Refining a minibinder against a Paraburkholderia amidohydrolase

The target was an amidohydrolase from Paraburkholderia atlantica, or possibly one domain of it.

Target sequence: MKCSRRWRPTGSKARASIWRRSVSRTSAARGVLTLLARRIGPLGWHVEIYAASQVIAALANEIGALDVPVVLDHFAMIQTSKGMAQRDLPPIVDLLRSGHAYIKLSAPYRISQGAPNYDYVRPLVRHLAEANPARIVCASDEPGENGPP

The site centred on a helix with a hydrophobic face bordered by arginines. The starting design, a 77-residue minibinder, met it with its first helix and two strands.

Starting sequence: MTEEESLKQFMIEIIRLRENKYGLSSGGTNLEALSLDTLKAILDEYMKRIKAKREVGTMIITLDYKGKEYSFEVPVD

Structure prediction before any mutation:
Amino acid sequence: MKCSRRWRPTGSKARASIWRRSVSRTSAARGVLTLLARRIGPLGWHVEIYAASQVIAALANEIGALDVPVVLDHFAMIQTSKGMAQRDLPPIVDLLRSGHAYIKLSAPYRISQGAPNYDYVRPLVRHLAEANPARIVCASDEPGENGPP
Amino acid sequence: MTEEESLKQFMIEIIRLRENKYGLSSGGTNLEALSLDTLKAILDEYMKRIKAKREVGTMIITLDYKGKEYSFEVPVD
Repeated sequence: MKCSRRWRPTGSKARASIWRRSVSRTSAARGVLTLLARRIGPLGWHVEIYAASQVIAALANEIGALDVPVVLDHFAMIQTSKGMAQRDLPPIVDLLRSGHAYIKLSAPYRISQGAPNYDYVRPLVRHLAEANPARIVCASDEPGENGPP
Repeated sequence: MTEEESLKQFMIEIIRLRENKYGLSSGGTNLEALSLDTLKAILDEYMKRIKAKREVGTMIITLDYKGKEYSFEVPVD
């Protein structure tokens, strides 16, 4: 996997992780993300977002408007069981294609069954890489040279 | 402004916003004088009080500063 070598934040970062959220109630999250970016942007930090894919898709416009680099953790939590036609995928792919966000290819067990091979992850990785290979980063478990594009 | 001061200001801003929205108070505590760990503890206590009075959705913010993570919940509703 060729990814983490192009993204090397040093020292400090801020992350927004959204667990067990209803997708219909995201308005306050927009305010917090904007405030965070205002405070950390001058420091040269980035924002990592760990959230359900439906939350990321619902916040795609706000994420794209942040003036800091954004990393979407764990394949943006896109669930492979929902198939490649899932409604969450297009807004997330657009963030990647436009260069507003990076996607970290890590923790495949969070998005797919079928350990240890996780065969259903490969079509997703190919699709994301086709959208913008320069915005794909990987977990630091290995040098990223061995993963799919 | 130093990195630590910027992180403190972010946490303090969240504390103040929640005080105004949910009627909470730090009791006159000088928040500017507190450590990152103590500010996190106040954020955690505020979230507990908010959850005790109403159902809210939450977001977790993690600040990774000098290899240490400061994670806390904020309401998103």

The binder's helix lay against the target's Val32, Leu35 and Leu36, reaching Arg38 and Arg39 and, further along, Leu43 and Trp45. Its first strand made backbone hydrogen bonds with the target's Lys13, Arg15 and Ser17. Every structure and binding effect described here was predicted by computation, not measured. Each mutant was made from the best design so far and compared with it.

1. The first mutant combined I61H and E69R. In the binder's first strand, Ile61 had touched the target's Ala16 and Val32, while Glu69 in the second strand had formed a salt bridge with Arg15. The mutant was a far poorer predicted binder and was dropped. It gave no reliable pose. Burying a polar histidine and facing one arginine with another could each have hurt, but the swaps were not tested separately.

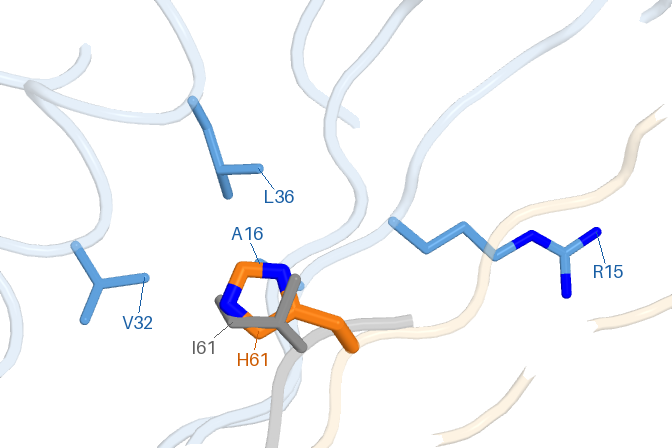
The I61H swap, with the old side chain in gray, the new one in orange and target residues Arg15, Ala16, Val32 and Leu36 in blue. The close-ups each come from a single predicted structure, whose polar contacts are dashed; the discussion ignores those that don't recur across predictions.

2. F10W enlarged an aromatic residue of the binder's helix that had rested against the target's Leu35, Leu36 and Arg39. The mutant came out behind in the prediction, so phenylalanine stayed. The model could not place it with confidence; perhaps the larger indole ring did not fit where the phenyl ring had.

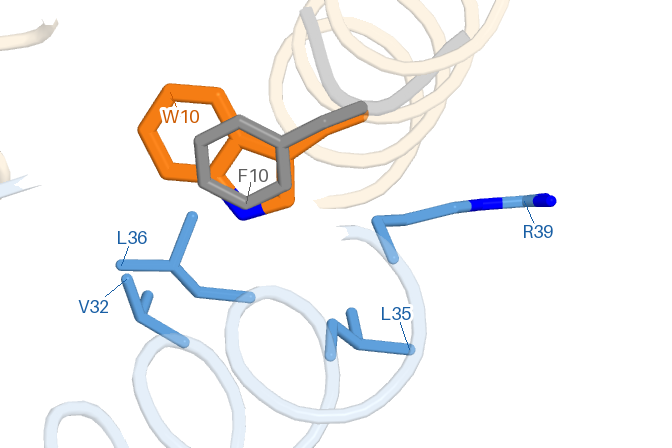
F10W beside target residues Val32, Leu35, Leu36 and Arg39.

3. One helical turn along, I14K replaced an isoleucine that had contacted the target's Val32 and Leu35. This was a much poorer predicted binder, and the starting design stood. No trustworthy pose emerged, but lysine probably brought a charge to a hydrophobic patch that could not make up for the water it would have to shed.

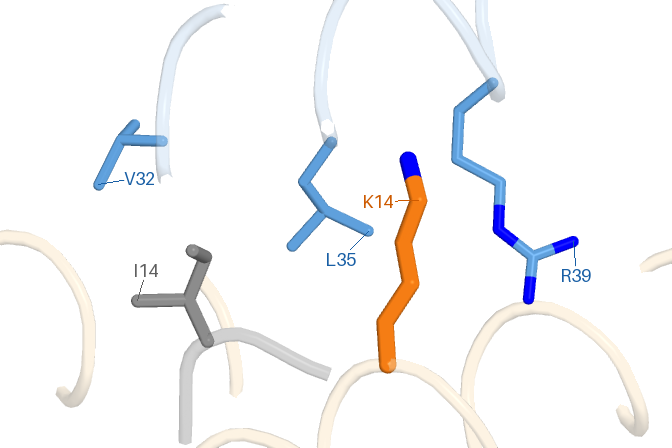
I14K overlaid on the earlier design's pose, with target residues Val32, Leu35 and Arg39.

4. E3D shortened a glutamate near the start of the binder's helix, which had touched the target's Leu43 and Trp45 and hydrogen-bonded to the latter. The mutant came out about level in the prediction and was not kept. Asp3 still touched Leu43 but no longer reached Trp45, suggesting that this position's contact with the tryptophan was dispensable.

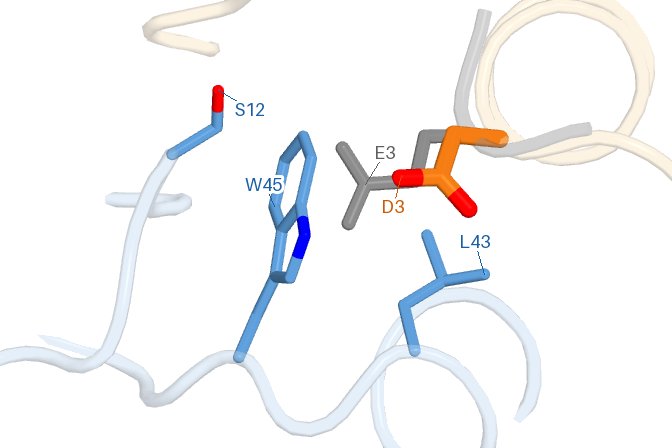
E3D with target residues Ser12, Leu43 and Trp45.

5. E13M and T58I were tried together. The binder's helical Glu13 had lain against the target's Leu35 and formed salt bridges with Arg38 and Arg39, while Thr58 in the first strand had grazed Ile18 and Trp19. Predicted binding was essentially unchanged, and neither swap went forward. Met13 kept the Leu35 contact without the salt bridges, and Ile58 brushed Trp19 and Arg20. The binder's Val76 gained contacts with the target's Arg20 and Ala28, including a backbone hydrogen bond to the arginine. Gains may have offset losses, or the salt bridges may have contributed little.

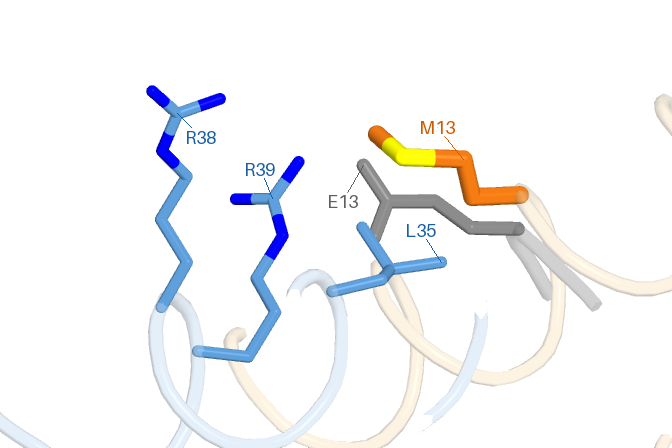
E13M near target residues Leu35, Arg38 and Arg39.

6. I60T changed a residue in the binder's first strand that had both leaned on the target's Ser17 and paired with its backbone. The mutant came out far ahead in the prediction and became the best design so far. Thr60 kept the backbone hydrogen bond but gave up the packing, while the binder's Leu63 gained contact with the target's Trp45. Threonine is branched like isoleucine and suits a strand, but is smaller and more polar, which may have let the strand settle better. The contacts alone did not explain so large a gain.

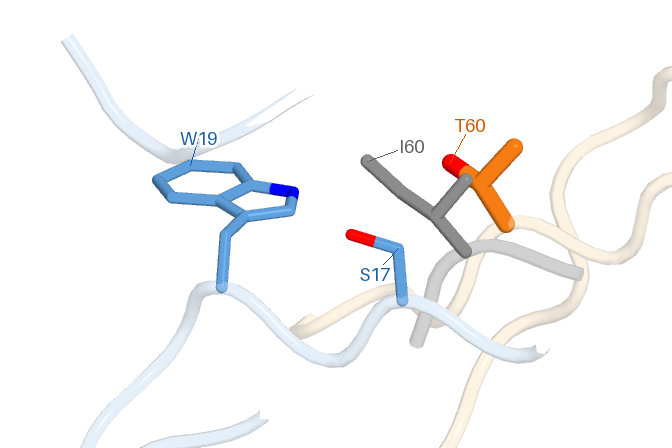
I60T alongside target residues Ser17 and Trp19.

7. I14M returned to the binder's Ile14, which now touched only the target's Val32. The result was a better predicted binder, and the swap joined I60T. Met14 stayed on Val32. Elsewhere, the binder's Phe10 gained the target's Val32 and Ile40, and Lys21 hydrogen-bonded to Ser27. The first strand lost contacts from Met59 to Val32 and from Ile61 to Ala16, along with Thr60's backbone bond to Ser17. Flexible like lysine but uncharged, methionine plausibly let the helix seat more closely on the hydrophobic patch.

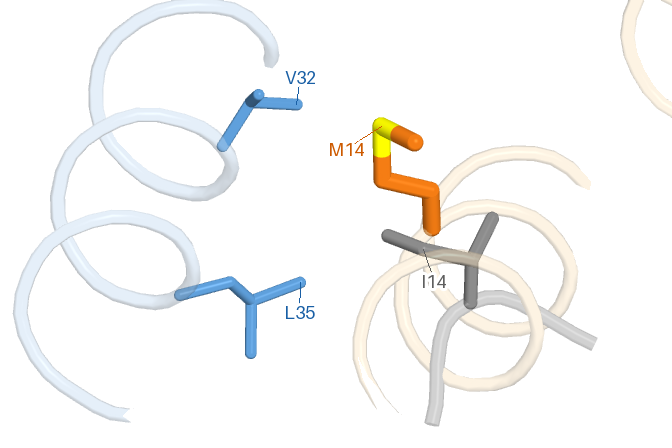
I14M with target residues Val32 and Leu35.

8. The next mutant paired M59W with D77Q. Met59, in the binder's first strand, had nestled among the target's Ala29, Leu33, Ile49 and Ala51, and the terminal Asp77 had shared a backbone hydrogen bond with Arg25. The pair came out behind in the prediction and was set aside. In a shifted pose, Trp59 touched the target's Ile18, Ala29, Leu33, Val55 and Leu59, while Gln77 made only glancing contacts. The binder's Phe10 lost Val32 and Ile40. The bulky ring may have displaced the binder, although its effect could not be separated from that of D77Q.

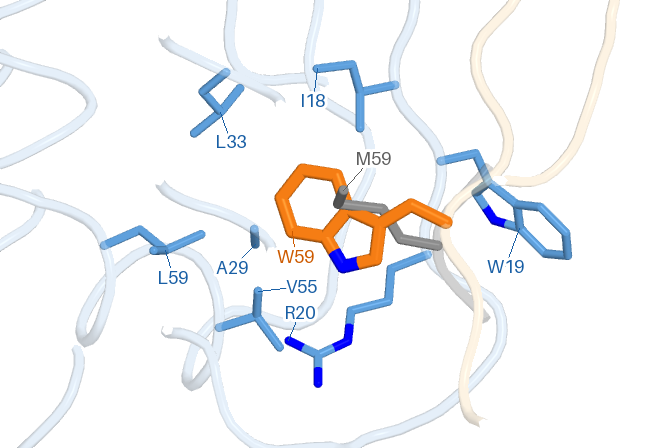
M59W, with the old binder overlaid on the new pose, among target residues including Ile18, Ala29, Leu33, Val55 and Leu59.

9. Q9L replaced a glutamine in the binder's helix that had rested on the target's Arg39. The mutant was a poorer predicted binder and was discarded. Leu9 still touched Arg39, but the binder's Glu13 lost its salt bridge to Arg38. Since mutant 5 had tolerated that loss, the reason may instead be that a polar amide suited this charged edge better than leucine.

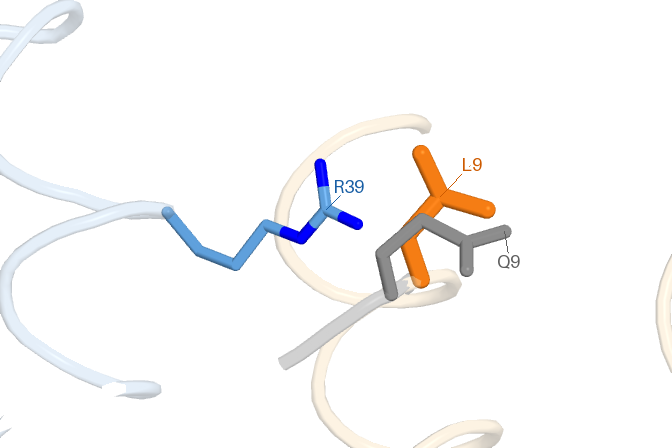
Q9L next to the target's Arg39.

10. S6K put a long, charged side chain where a serine of the binder's helix had touched the target's Leu43. It came out behind in the prediction, and serine was retained. Lys6 kept the Leu43 contact, while the bridge from the binder's Glu13 to Arg38 again disappeared. Extra positive charge near the target's arginines may have been unfavorable, though the contacts did not establish this.

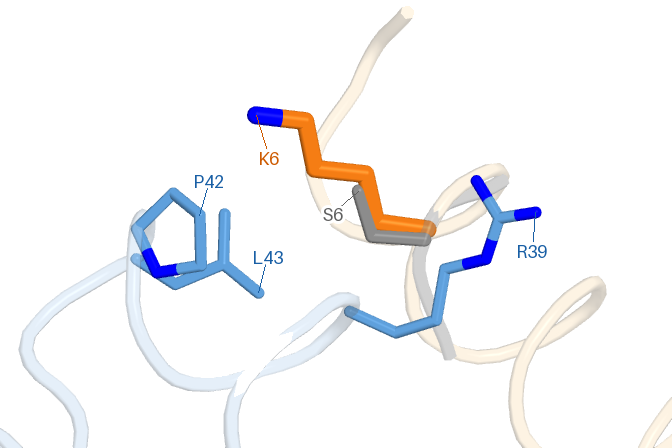
S6K with target residues Arg39, Pro42 and Leu43.

11. E3F revisited the binder's Glu3, which had contacted the target's Leu43 and Trp45 and hydrogen-bonded to the tryptophan. The mutant fell far behind in the prediction and was not adopted. Phe3 touched only Trp45. Along the helix, Ser6 lost the target's Leu43, Phe10 lost Ile40, and Glu13 lost Arg38. Aspartate had done without the hydrogen bond, so the likelier cause was a large ring disturbing the way the helix sat.

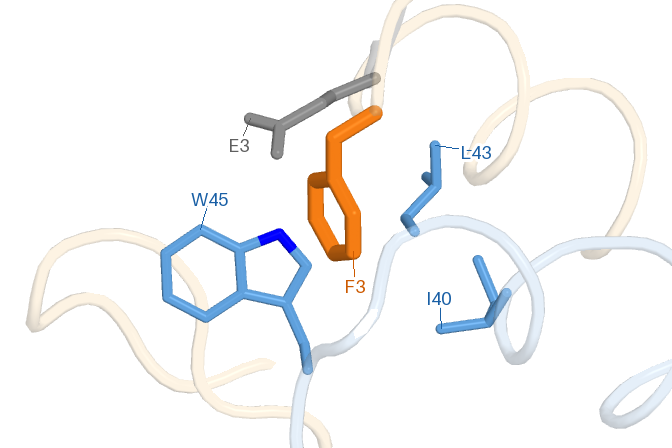
E3F near target residues Ile40, Leu43 and Trp45.

12. M59V shortened the binder's strand residue that had reached the target's Ala29, Leu33, Ile49 and Ala51. This was a far poorer predicted binder, so methionine remained. Val59 touched only the target's Ile18, and the binder moved. Its strand regained earlier contacts with Ala16 and Ser17, but its Phe10 lost Val32 and Ile40, and Glu3 no longer lay against Trp45. Valine probably lacked the reach for this hydrophobic recess, whereas tryptophan may have been too broad.

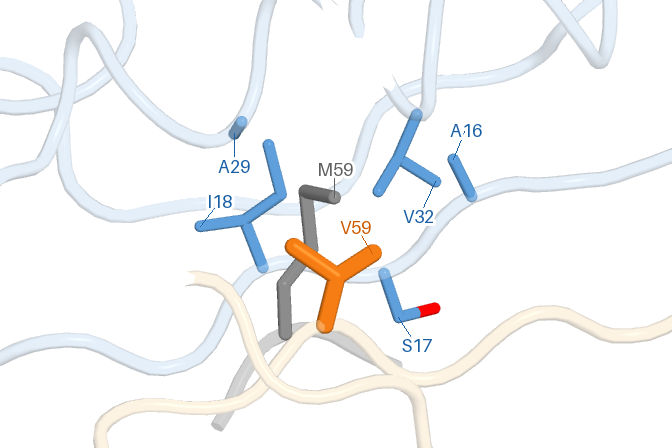
M59V, with the old binder overlaid on the new pose, beside target residues Ala16, Ser17, Ile18, Ala29 and Val32.

13. E13D and R18L both altered the binder's helix. Glu13 had touched the target's Leu35 and bridged to Arg38 and Arg39, while Arg18 had made no lasting contact. The mutant came out ahead in the prediction, and both swaps entered the best design so far. Asp13 kept Leu35 and the Arg39 salt bridge, and Leu18 just grazed the target's Ala28. The binder's Leu17 now met Ala28 too, and Lys21 rested on Ser27, moving its hydrogen bond to the backbone of Thr26. A closer fit at this end of the helix may explain the gain, but neither swap could be credited alone.

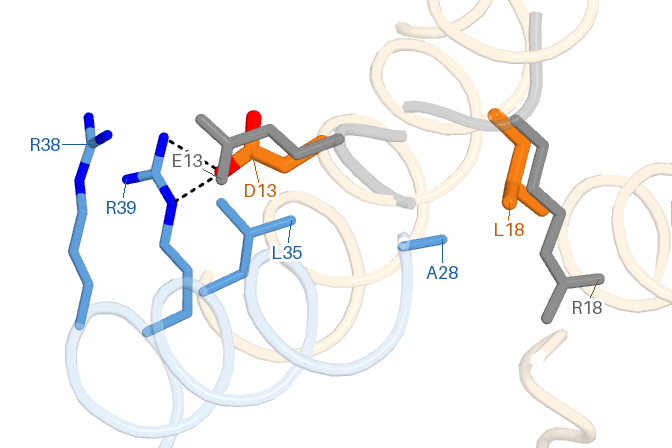
E13D and R18L with target residues Ala28, Leu35, Arg38 and Arg39.

14. F10S removed the ring of the binder's Phe10, which had sat among the target's Val32, Leu35, Leu36, Arg39 and Ile40. The mutant was a much poorer predicted binder and was dropped. Ser10 only skimmed Leu36 and Arg39. Although the binder's Met14 reached Leu36, Glu3 and Ser6 came away from Leu43, and Glu3 lost its hydrogen bond to Trp45. Small, polar serine presumably left the hydrophobic centre of the interface unfilled.

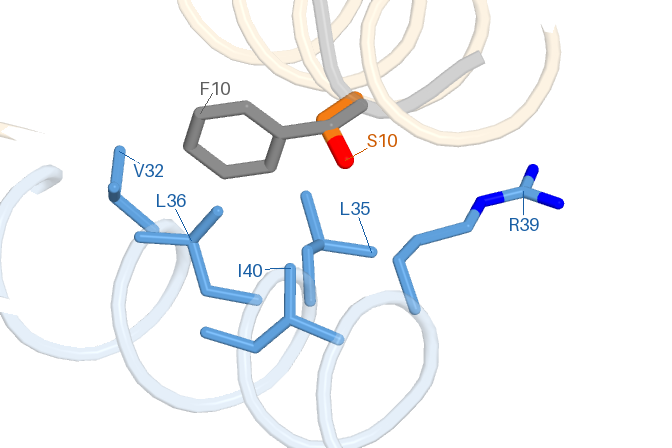
F10S among target residues Val32, Leu35, Leu36, Arg39 and Ile40.

15. L63H changed a leucine in the binder's first strand that had fitted against the target's Leu36, Ile40, Trp45 and Val47. It came out far behind in the prediction, and leucine stayed. The pose changed, with His63 retaining only Trp45. The binder's Leu7, Phe10 and Met59 lost Trp45, Ile40 and Ile49 respectively, despite some new strand contacts with Ala16 and Ser12. A flat, polar ring was probably a poor match for this nonpolar cluster.

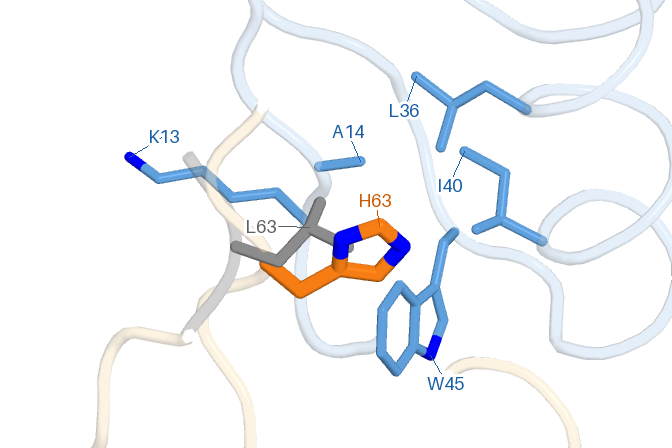
L63H, with the old binder overlaid on the new pose, near target residues including Leu36, Ile40 and Trp45.

16. Y22W was combined with V74N. The binder's helical Tyr22 had lightly touched the target's Ala28, and Val74 in the second strand had covered Ala29 and Val32. The mutant was a far poorer predicted binder, and neither swap was kept. Trp22 made no consistent contact, and Asn74 held only Val32. The binder shifted, bringing its Arg54 near the target's like-charged Arg25 and costing Phe10 and Leu17 some packing. A polar amide on a hydrophobic surface was a plausible cause, but the tryptophan may have contributed.

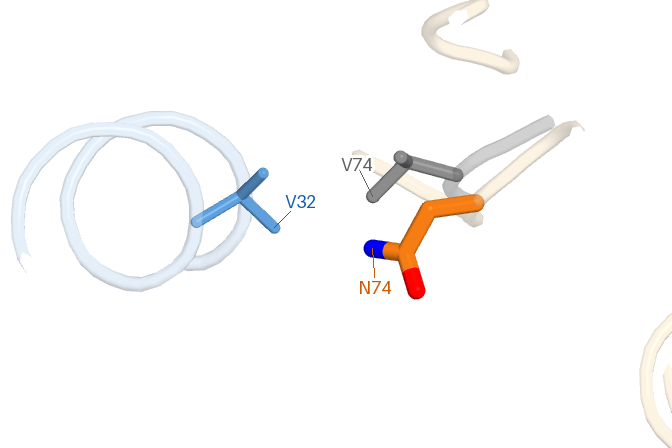
V74N, with the old binder overlaid on the new pose, beside the target's Val32.

The best design overall was mutant 13, carrying E13D, I14M, R18L and I60T. It was a far better predicted binder than the starting design, and its interface was modelled with confidence.

Final sequence: MTEEESLKQFMIDMIRLLENKYGLSSGGTNLEALSLDTLKAILDEYMKRIKAKREVGTMTITLDYKGKEYSFEVPVD

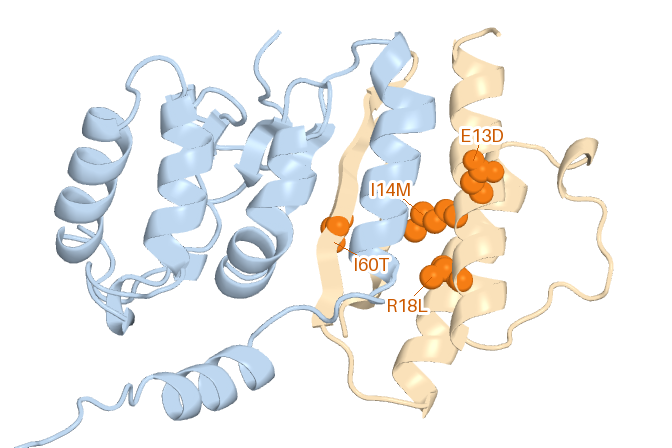
The whole final complex, with the target in pale blue, the binder in pale orange and the side chains that differ from the start as orange spheres.

Against this target, the predictions favored a closely fitted hydrophobic core. On the binder's helix, that meant phenylalanine at position 10, rather than tryptophan or serine, and flexible methionine at 14, with Leu7 and Leu17 extending the contact. On the strands, they favored a long, slender methionine at 59 and leucine at 63. Ile61 and Val74 probably also needed to stay nonpolar, though each was changed only alongside another swap.

Around that core, the predictions favored polar residues: glutamate or aspartate at binder position 3, serine at 6, glutamine at 9 and threonine at 60. Asp13, facing the target's Arg39, was favored as a pair with Leu18. In the final model, the binder's Thr60 and Thr62 made backbone hydrogen bonds with the target's Tyr50 and Glu48, a different stretch from their starting partners. The changes to avoid were charged or polar groups in the core, shrinking Phe10 or Met59, and extra bulk at positions 3, 6 and 10.